Researcher: The target is a bacterial nuclear transport factor 2 family protein.

Target sequence: MVQRTFPLAVLQKRLRSSPQSAQSFSLRRTSMERARSPKEIVLEFYRLALEKFDPKAAFEAYATSDFVEHSADIPKGTRQAAVDFLAGLIQRFPSPKWQVVRSAAEGDLVFLHVHVTPAPGERGVAIVEIFRVENSKIVEHWDVIQPVPEKPVNAPSMF

Starting binder sequence: MEDDFDFDFDDLDYGSEEFKKVFKEAAKEFKREVEKSGFSEEEKKEKMQAFEFMLFLAYITFGRNPNVTDEEVRKYLQSQMKSILKKR

Co-folded model of the target and the binder:
């Protein structure tokens, strides 16, 4: 089977790479192709924490135990403090929405541009979330928060 | 805020007593406006929760910004209050 899919005796590099090497990589890739980029990890974390409203499970699945929180709103800067902060918000406010408008990654840093609203149709705030990912786990977080004004000077929306 | 919220603004110690007072006054005013409204009890609850979360977001946002004045904050909160009260 694999030999039939590699009829490429044309190149010496392919012989040196060998079908066994390519097949071994393909089998590992099939079983391990779900290895996720830093951006995918952060987006999955964010969805679980703030769309499915389970920050405890999100931190357990995607963050290190020595995770550092740099947000000015979270005392101690620990993972548990971040979990408690988000869980408290979710328990208190039944209909908030964290909408990821765009995302980007550079190396191990992931940036989310987020619109947070207290209820449908409300202005809310813009947040830039910044995460660092190391060894497929979230290790640090920062944020920047800006209110959405009623009448921005600029005609296009902030989003 | 102090009357209608579980969060203690003193635990998020960003600003002066005057800054915190702006939010407490807005919370009291919003509560009065909702109570005298014609909204259903369910709508009143939803509006209180939405305003409460908005106050929280505004508090942390403006609390991080040392250059915003209390009057600018007050105007922002009044604008948000009117917006929330206008929607069904």
């Amino acid at each position: 089977m694999v030999q039939r899919t590699f009829p490429l005796a044309v190149l010496q590099k392919r012989l040196r790479s060998s079908p066994q090497s390519a097949q071994s990589f393909s089998l590992r890739r099939t079983s391990m192709e779900r290895a996720r980029s830093p951006k995918e990890i952060v987006l999955e974390f964010y969805r679980l924490a703030l769309e499915k409203f389970d920050p405890k499970a999100a931190f357990e699945a995607y963050a290190t135990s020595d995770f550092v929180e740099h947000s000015a709103d979270i005392p101690k800067g620990t993972r548990q403090a971040a979990v408690d902060f988000l869980a408290g918000l979710i328990q208190r406010f039944p209909s908030p929405k964290w909408q990821v408008v765009r995302s980007a990654a550079e190396g191990d840093l992931v940036f989310l541009h987020v619109h947070v609203t207290p209820a449908p149709g409300e202005r809310g705030v813009a947040i830039v979330e910044i995460f660092r990912v190391e060894n497929s786990k979230i290790v640090e977080h920062w944020d920047v928060i800006q209110p959405v004004p009623e009448k921005p000077v600029n005609a296009p929306s902030m989003f | 805020m102090e009357d209608d919220f579980d969060f203690d603004f003193d635990d998020l110690d960003y600003g002066s007593e005057e800054f915190k007072k702006v939010f407490k006054e807005a919370a009291k005013e919003f509560k009065r406006e909702v109570e005298k409204s014609g909204f259903s009890e369910e709508e009143k609850k939803e509006k209180m929760q939405a305003f409460e979360f908005m106050l929280f977001l505004a508090y942390i946002t403006f609390g991080r910004n040392p250059n915003v004045t209390d009057e600018e904050v007050r105007k922002y909160l009044q604008s948000q209050m009117k917006s929330i009260l206008k929607k069904r």

Every structure and outcome here is computed, and none is measured.

What does F7Q do to the binder in the first trial?

Modeller: Predicted binding is much weaker. F7 sits in the binder's N-terminal loop and only grazes target R92, which hardly explains so large a loss. The variant has no reliable placement on the target, and the starting design remains the template for further substitutions.

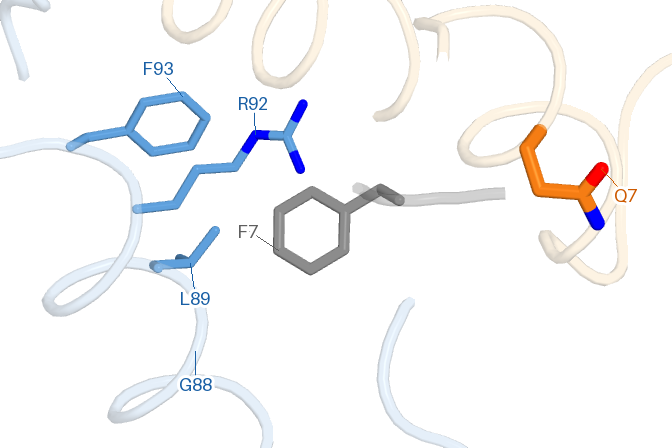
F7Q is overlaid on the earlier pose near target L89, R92 and F93, with the old side chain gray, the new one orange and target residues blue. Only one of the repeated predictions is pictured each time, with dashes for its possible hydrogen bonds; a bond that most other predictions lack is treated as absent in the text.

Researcher: What about F7E/L57E?

Modeller: Computed binding goes down sharply, so the pair is dropped. L57, on binder helix 2, rests against target V116 and V125. A charge beside those valines is probably costly, but the new pose is uncertain, and replacing F7 could also account for the result.

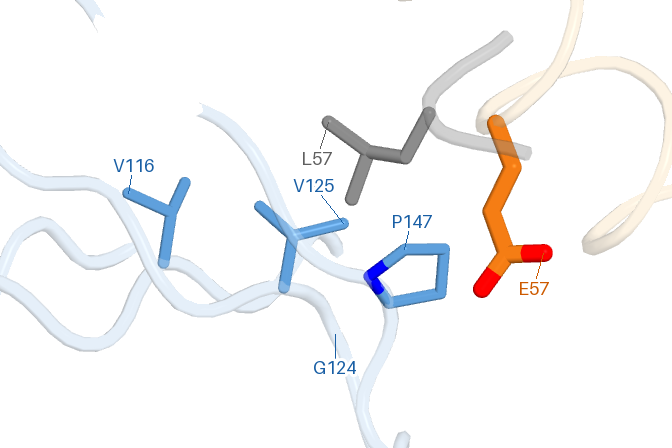
Binder L57E is shown with target V116, G124, V125 and P147.

Researcher: How does L12F fare?

Modeller: It weakens predicted binding and is not kept. The binder's loop leucine lies against target D73. A rigid ring may fit there less easily, though the complex is too uncertain to show where it goes.

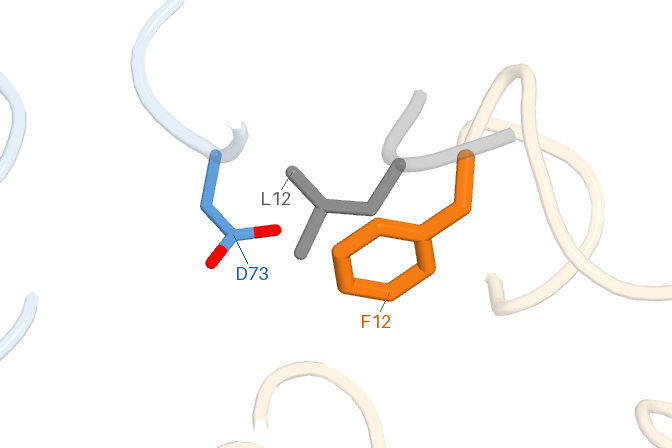
Binder L12F appears beside target D73.

Researcher: And S79N, on binder helix 3?

Modeller: Computed binding goes down, so serine stays. Its hydroxyl hydrogen-bonds to target R123 and E150. Asparagine is also polar, but its longer side chain may not match that geometry; there is no dependable pose to confirm this.

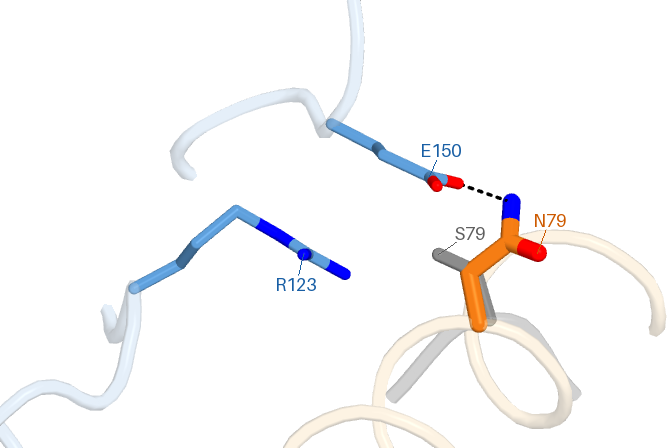
Binder S79N is drawn with target R123 and E150.

Researcher: What happens with L57M?

Modeller: Predicted binding is stronger, and this becomes the template. Methionine keeps leucine's contact with target V125 but leaves V116. Binder M54 now meets target P118 and G124, while binder Q49, F53 and I60 lose touch with target P94, T117 and I145, respectively. A flexible, still nonpolar side chain may let helix 2 settle more comfortably against this hydrophobic surface.

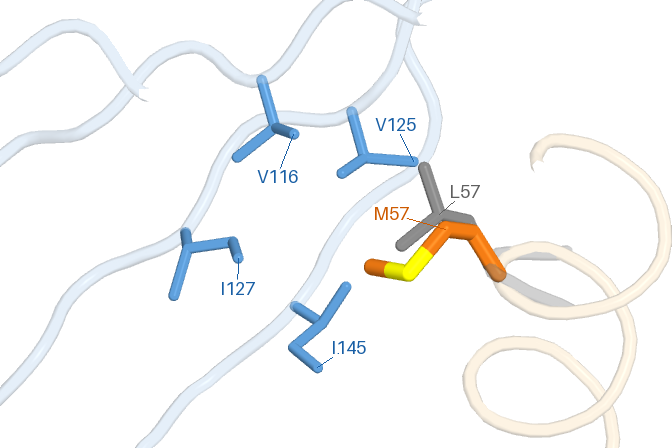
Binder L57M is shown among target V116, V125, I127 and I145.

Researcher: What does E52Q do on that template?

Modeller: It makes predicted binding much weaker and is discarded. E52, on binder helix 2, leans on target F93, and the glutamine variant cannot be placed with confidence. Losing a negative charge near target R92 might matter, but their salt bridge in the starting design is absent from this template, so the contacts leave the cause open.

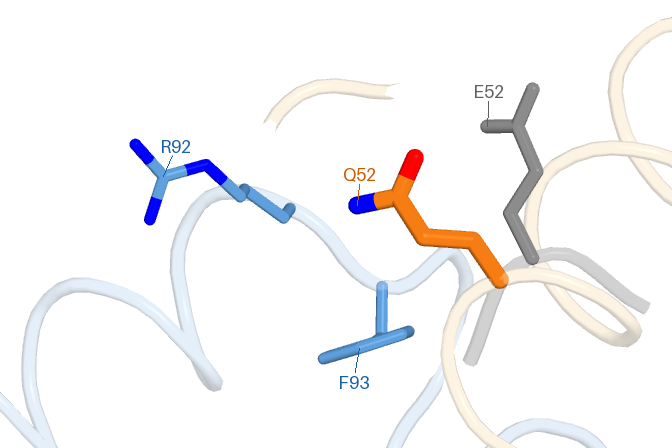
Binder E52Q appears with target R92 and F93.

Researcher: How about Q49R/I60R, both on helix 2?

Modeller: Computed binding falls steeply, and the template stands. Binder Q49 only brushes target R92, F93 and P94, while binder I60 touches target D73. An arginine at 49 could be repelled by target R92, but with paired substitutions and no trustworthy pose, neither can be singled out.

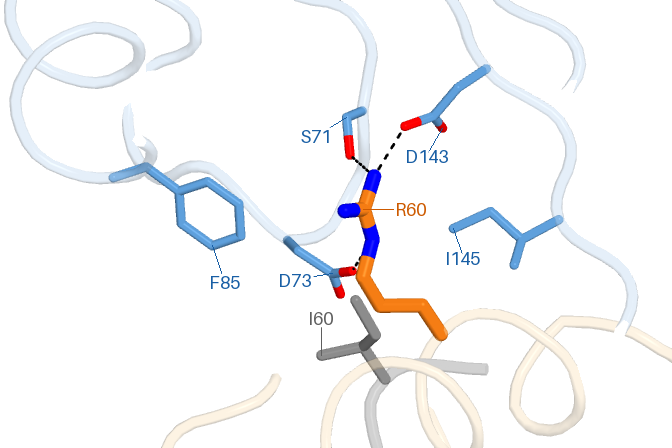
Binder I60R is drawn with target D73, F85, D143 and I145.

Researcher: What comes of T61I?

Modeller: Computed binding goes up, and T61I joins L57M in the template. This helix 2 position keeps its contacts with target I145, Q146 and P147 and now reaches V125 too. The larger, nonpolar isoleucine probably fills this hydrophobic patch better. That seems to outweigh binder Y14 losing its hydrogen bond to the target D73 backbone, and binder F62 losing contact with target P147.

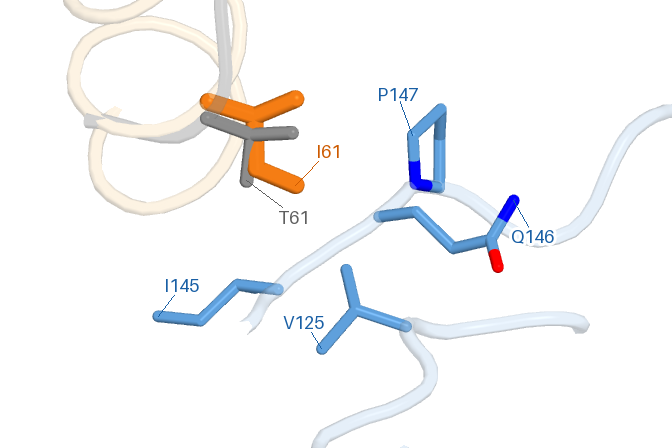
Binder T61I is shown against target V125, I145, Q146 and P147.

Researcher: And the trial with R32K/Q80V?

Modeller: The pair strengthens predicted binding, so both are carried forward. Binder position 32, on helix 1, has no lasting target contact with either side chain. Position 80, on helix 3, only skims target R123 before and after. The contacts do not explain the gain or say which substitution supplies it.

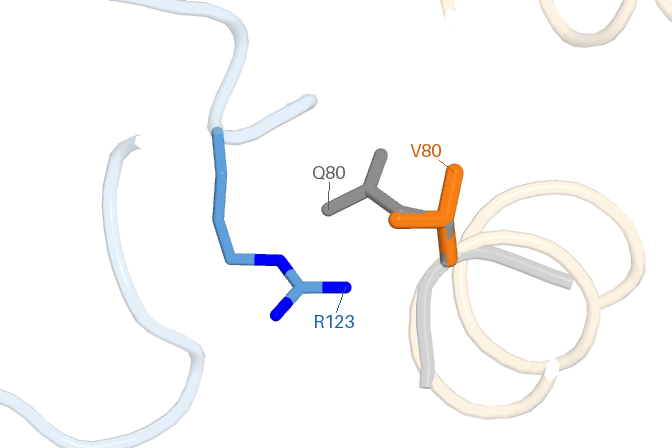
Binder Q80V appears near target R123.

Researcher: What is the effect of I61V?

Modeller: Predicted binding is weaker, so I61 stays. Valine still meets target I145, Q146 and P147 but, being a carbon shorter, misses V125, as threonine does. A new hydrogen bond from binder Y76 to the target V148 backbone apparently does not compensate. This supports the idea that reaching V125 is isoleucine's advantage.

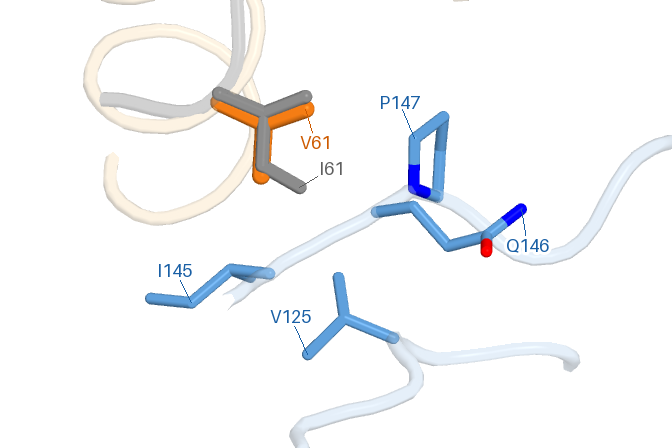
Binder I61V is drawn with target V125, I145, Q146 and P147.

Researcher: How does L12Y compare with the template?

Modeller: Computed binding goes down, and leucine is retained. Tyrosine touches target D73 and F85 just as leucine does, and binder Y76 gains a hydrogen bond to the target V148 backbone, so the contacts offer no clear cause. Together with L12F, it suggests that this loop position prefers leucine's shape to an aromatic ring.

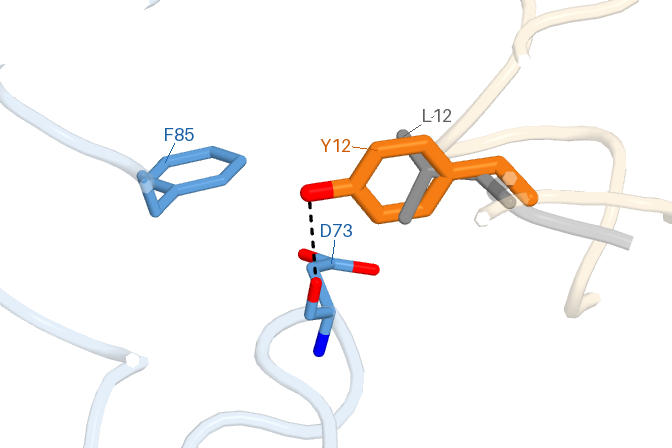
Binder L12Y is shown beside target D73 and F85.

Researcher: What about R64H/V80Q?

Modeller: This pair gives weaker predicted binding and is set aside. R64, on binder helix 2, forms salt bridges with target D73 and D143, hydrogen-bonds to S71 and lies against A72 and I145. The shorter, mostly neutral histidine manages only the A72 contact and a hydrogen bond to D73. Binder L12 also leaves target D73 and F85, and binder Y14 loses its bond to the target A72 backbone. The missing salt bridges are a likely cause, though restoring Q80, which just grazes target R123 and V148, may contribute.

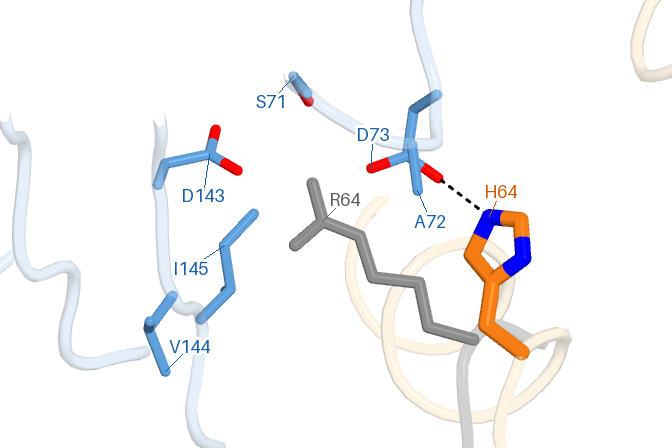
Binder R64H appears among target S71, A72, D73, D143 and I145.

Researcher: Where does D8Q/F53W lead?

Modeller: To much weaker predicted binding, so neither is kept. F53, on binder helix 2, nestles among target F93, P96, W98, V116 and P118. Tryptophan keeps all but W98, and binder L12 comes away from target D73 and F85. The larger ring may seat poorly in this pocket. Binder loop position 8 brushes target R92 either way, but its lost charge could matter too.

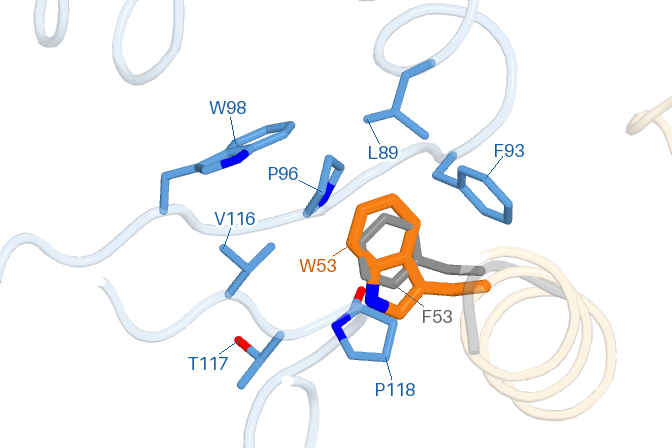
Binder F53W is drawn with target F93, P96, W98, V116 and P118.

Researcher: And F7L/F53Y?

Modeller: Computed binding drops a long way, leaving the template unchanged. No reliable pose emerges. Tyrosine would bring a hydroxyl into the nonpolar pocket that binder F53 occupies, which may be unfavorable. However, F7Q alone is also very costly despite F7's faint contact with target R92, so either substitution could be responsible.

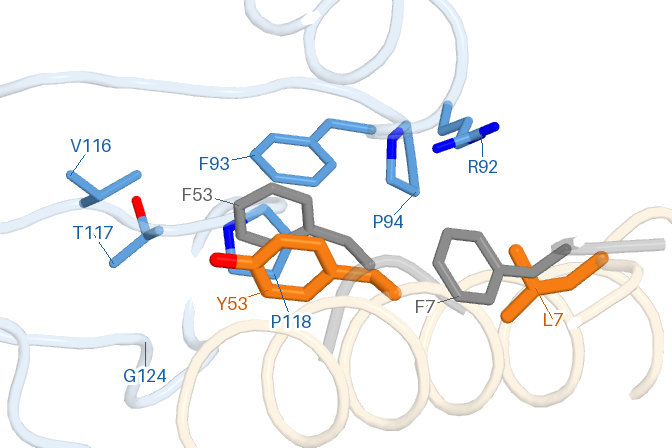
Binder F53Y and F7L are shown with target R92, F93, V116 and P118.

Researcher: What does M54H/I61F do?

Modeller: Predicted binding is far weaker, and the pair is rejected. In the template, binder M54 covers target P118 and G124, and binder I61 fits against target V125, I145, Q146 and P147. Histidine may be too polar for the former patch, or phenylalanine too bulky for the latter. The variant's placement is too doubtful to decide.

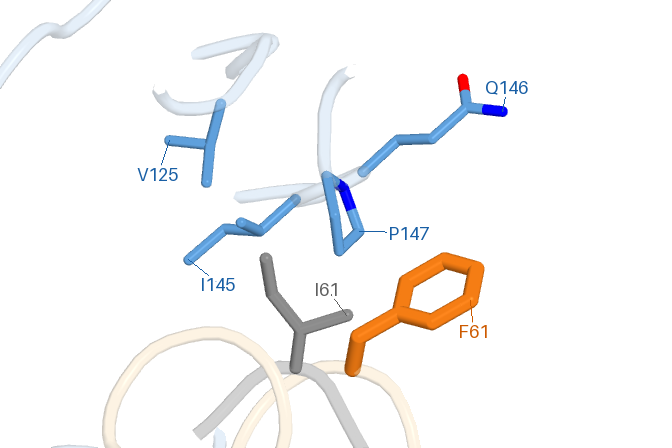
Binder I61F appears with target V125, I145, Q146 and P147.

Researcher: How does D6W/A50H turn out?

Modeller: There is a large fall in computed binding, so the template holds. The backbone of binder loop residue D6 hydrogen-bonds to target R92, and A50, on binder helix 2, sits against target P118. Tryptophan could reshape the loop, and histidine could crowd the proline, but no credible pose is available to check either idea.

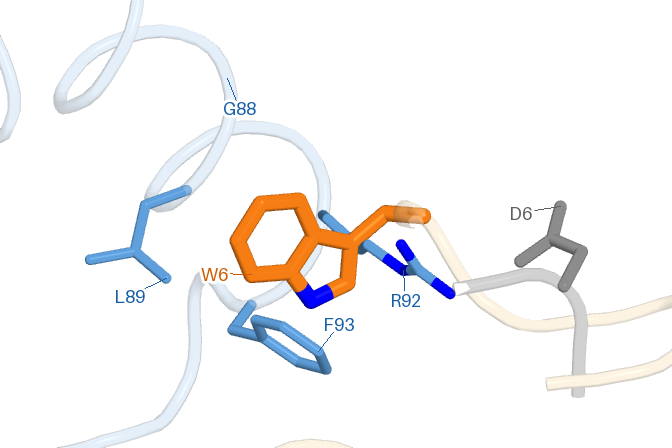
Binder D6W is overlaid on the earlier pose near target G88, L89, R92 and F93.

Researcher: What happens with F5D/I60R?

Modeller: Computed binding goes up, and both enter the template. Where binder I60 only touches target D73, arginine adds salt bridges to D73 and D143 and lies against F85. In the binder loop, position 5 gives up its faint contact with target R92, while the D8 backbone gains a hydrogen bond to that residue. Matching the acidic patch plausibly helps, but F5D may share the credit. The contrast with Q49R/I60R could reflect either the partner substitution or the changed template.

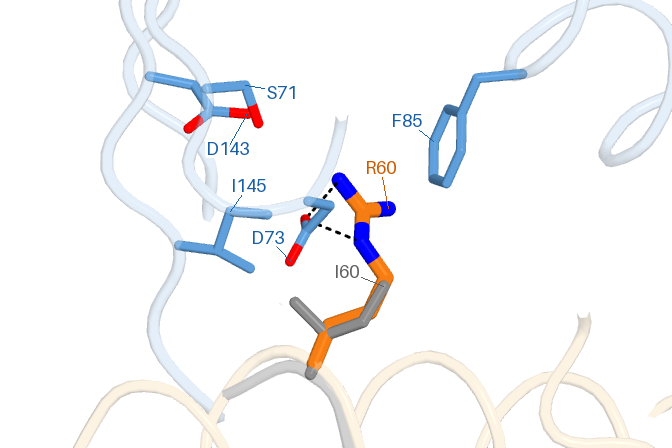
Binder I60R is shown among target S71, D73, F85 and D143.

Researcher: And F39Y/E52Q?

Modeller: Predicted binding is weaker, and neither is adopted. Binder loop position 39 makes no steady target contact either way. Binder Q52 meets target F93 more fully than E52 does, but binder D8 loses its backbone bond to target R92, and binder L12 leaves target F85. Given the result for E52Q alone, the glutamate's charge may help indirectly, although F39Y cannot be excluded.

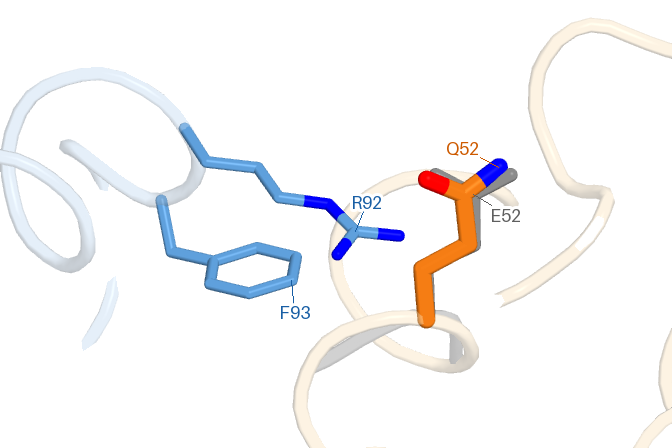
Binder E52Q is drawn beside target R92 and F93.

Researcher: Which design is best overall?

Modeller: The one carrying F5D/R32K/L57M/I60R/T61I/Q80V. Its predicted binding is much stronger than the starting design's, and its interface is modelled with confidence.

Final sequence: MEDDDDFDFDDLDYGSEEFKKVFKEAAKEFKKEVEKSGFSEEEKKEKMQAFEFMLFMAYRIFGRNPNVTDEEVRKYLQSVMKSILKKR

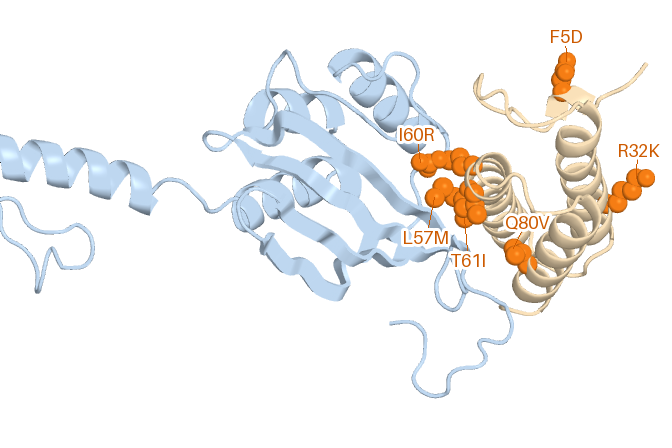
The whole final complex shows the target in pale blue and the binder in pale orange, with side chains that differ from the start as orange spheres.

Researcher: What does this target want from a binder?

Modeller: The predictions favor a helix 2 with well-fitted nonpolar side chains followed by positive charges. Binder F53 fills the pocket around target W98, F56 covers target F85, L89 and F93, and binder A50 and M54 meet target P118. Near target V125, flexible methionine is favored at binder position 57, and isoleucine over threonine or valine at 61. Binder R60 and R64 pair with target D73 and D143, though R60's gain appears only alongside F5D.

Around that core, the predictions favor keeping binder F7, L12, E52 and S79, while binder Y14 supplies hydrogen bonds to target A72 and D73. They argue against aromatic rings at binder position 12, glutamine at 7 or 52, and asparagine at 79. Less certainly, since the evidence comes from paired substitutions, they disfavor larger rings at 53, arginine at 49, a negative charge at 57, phenylalanine at 61, and histidine at 50, 54 or 64.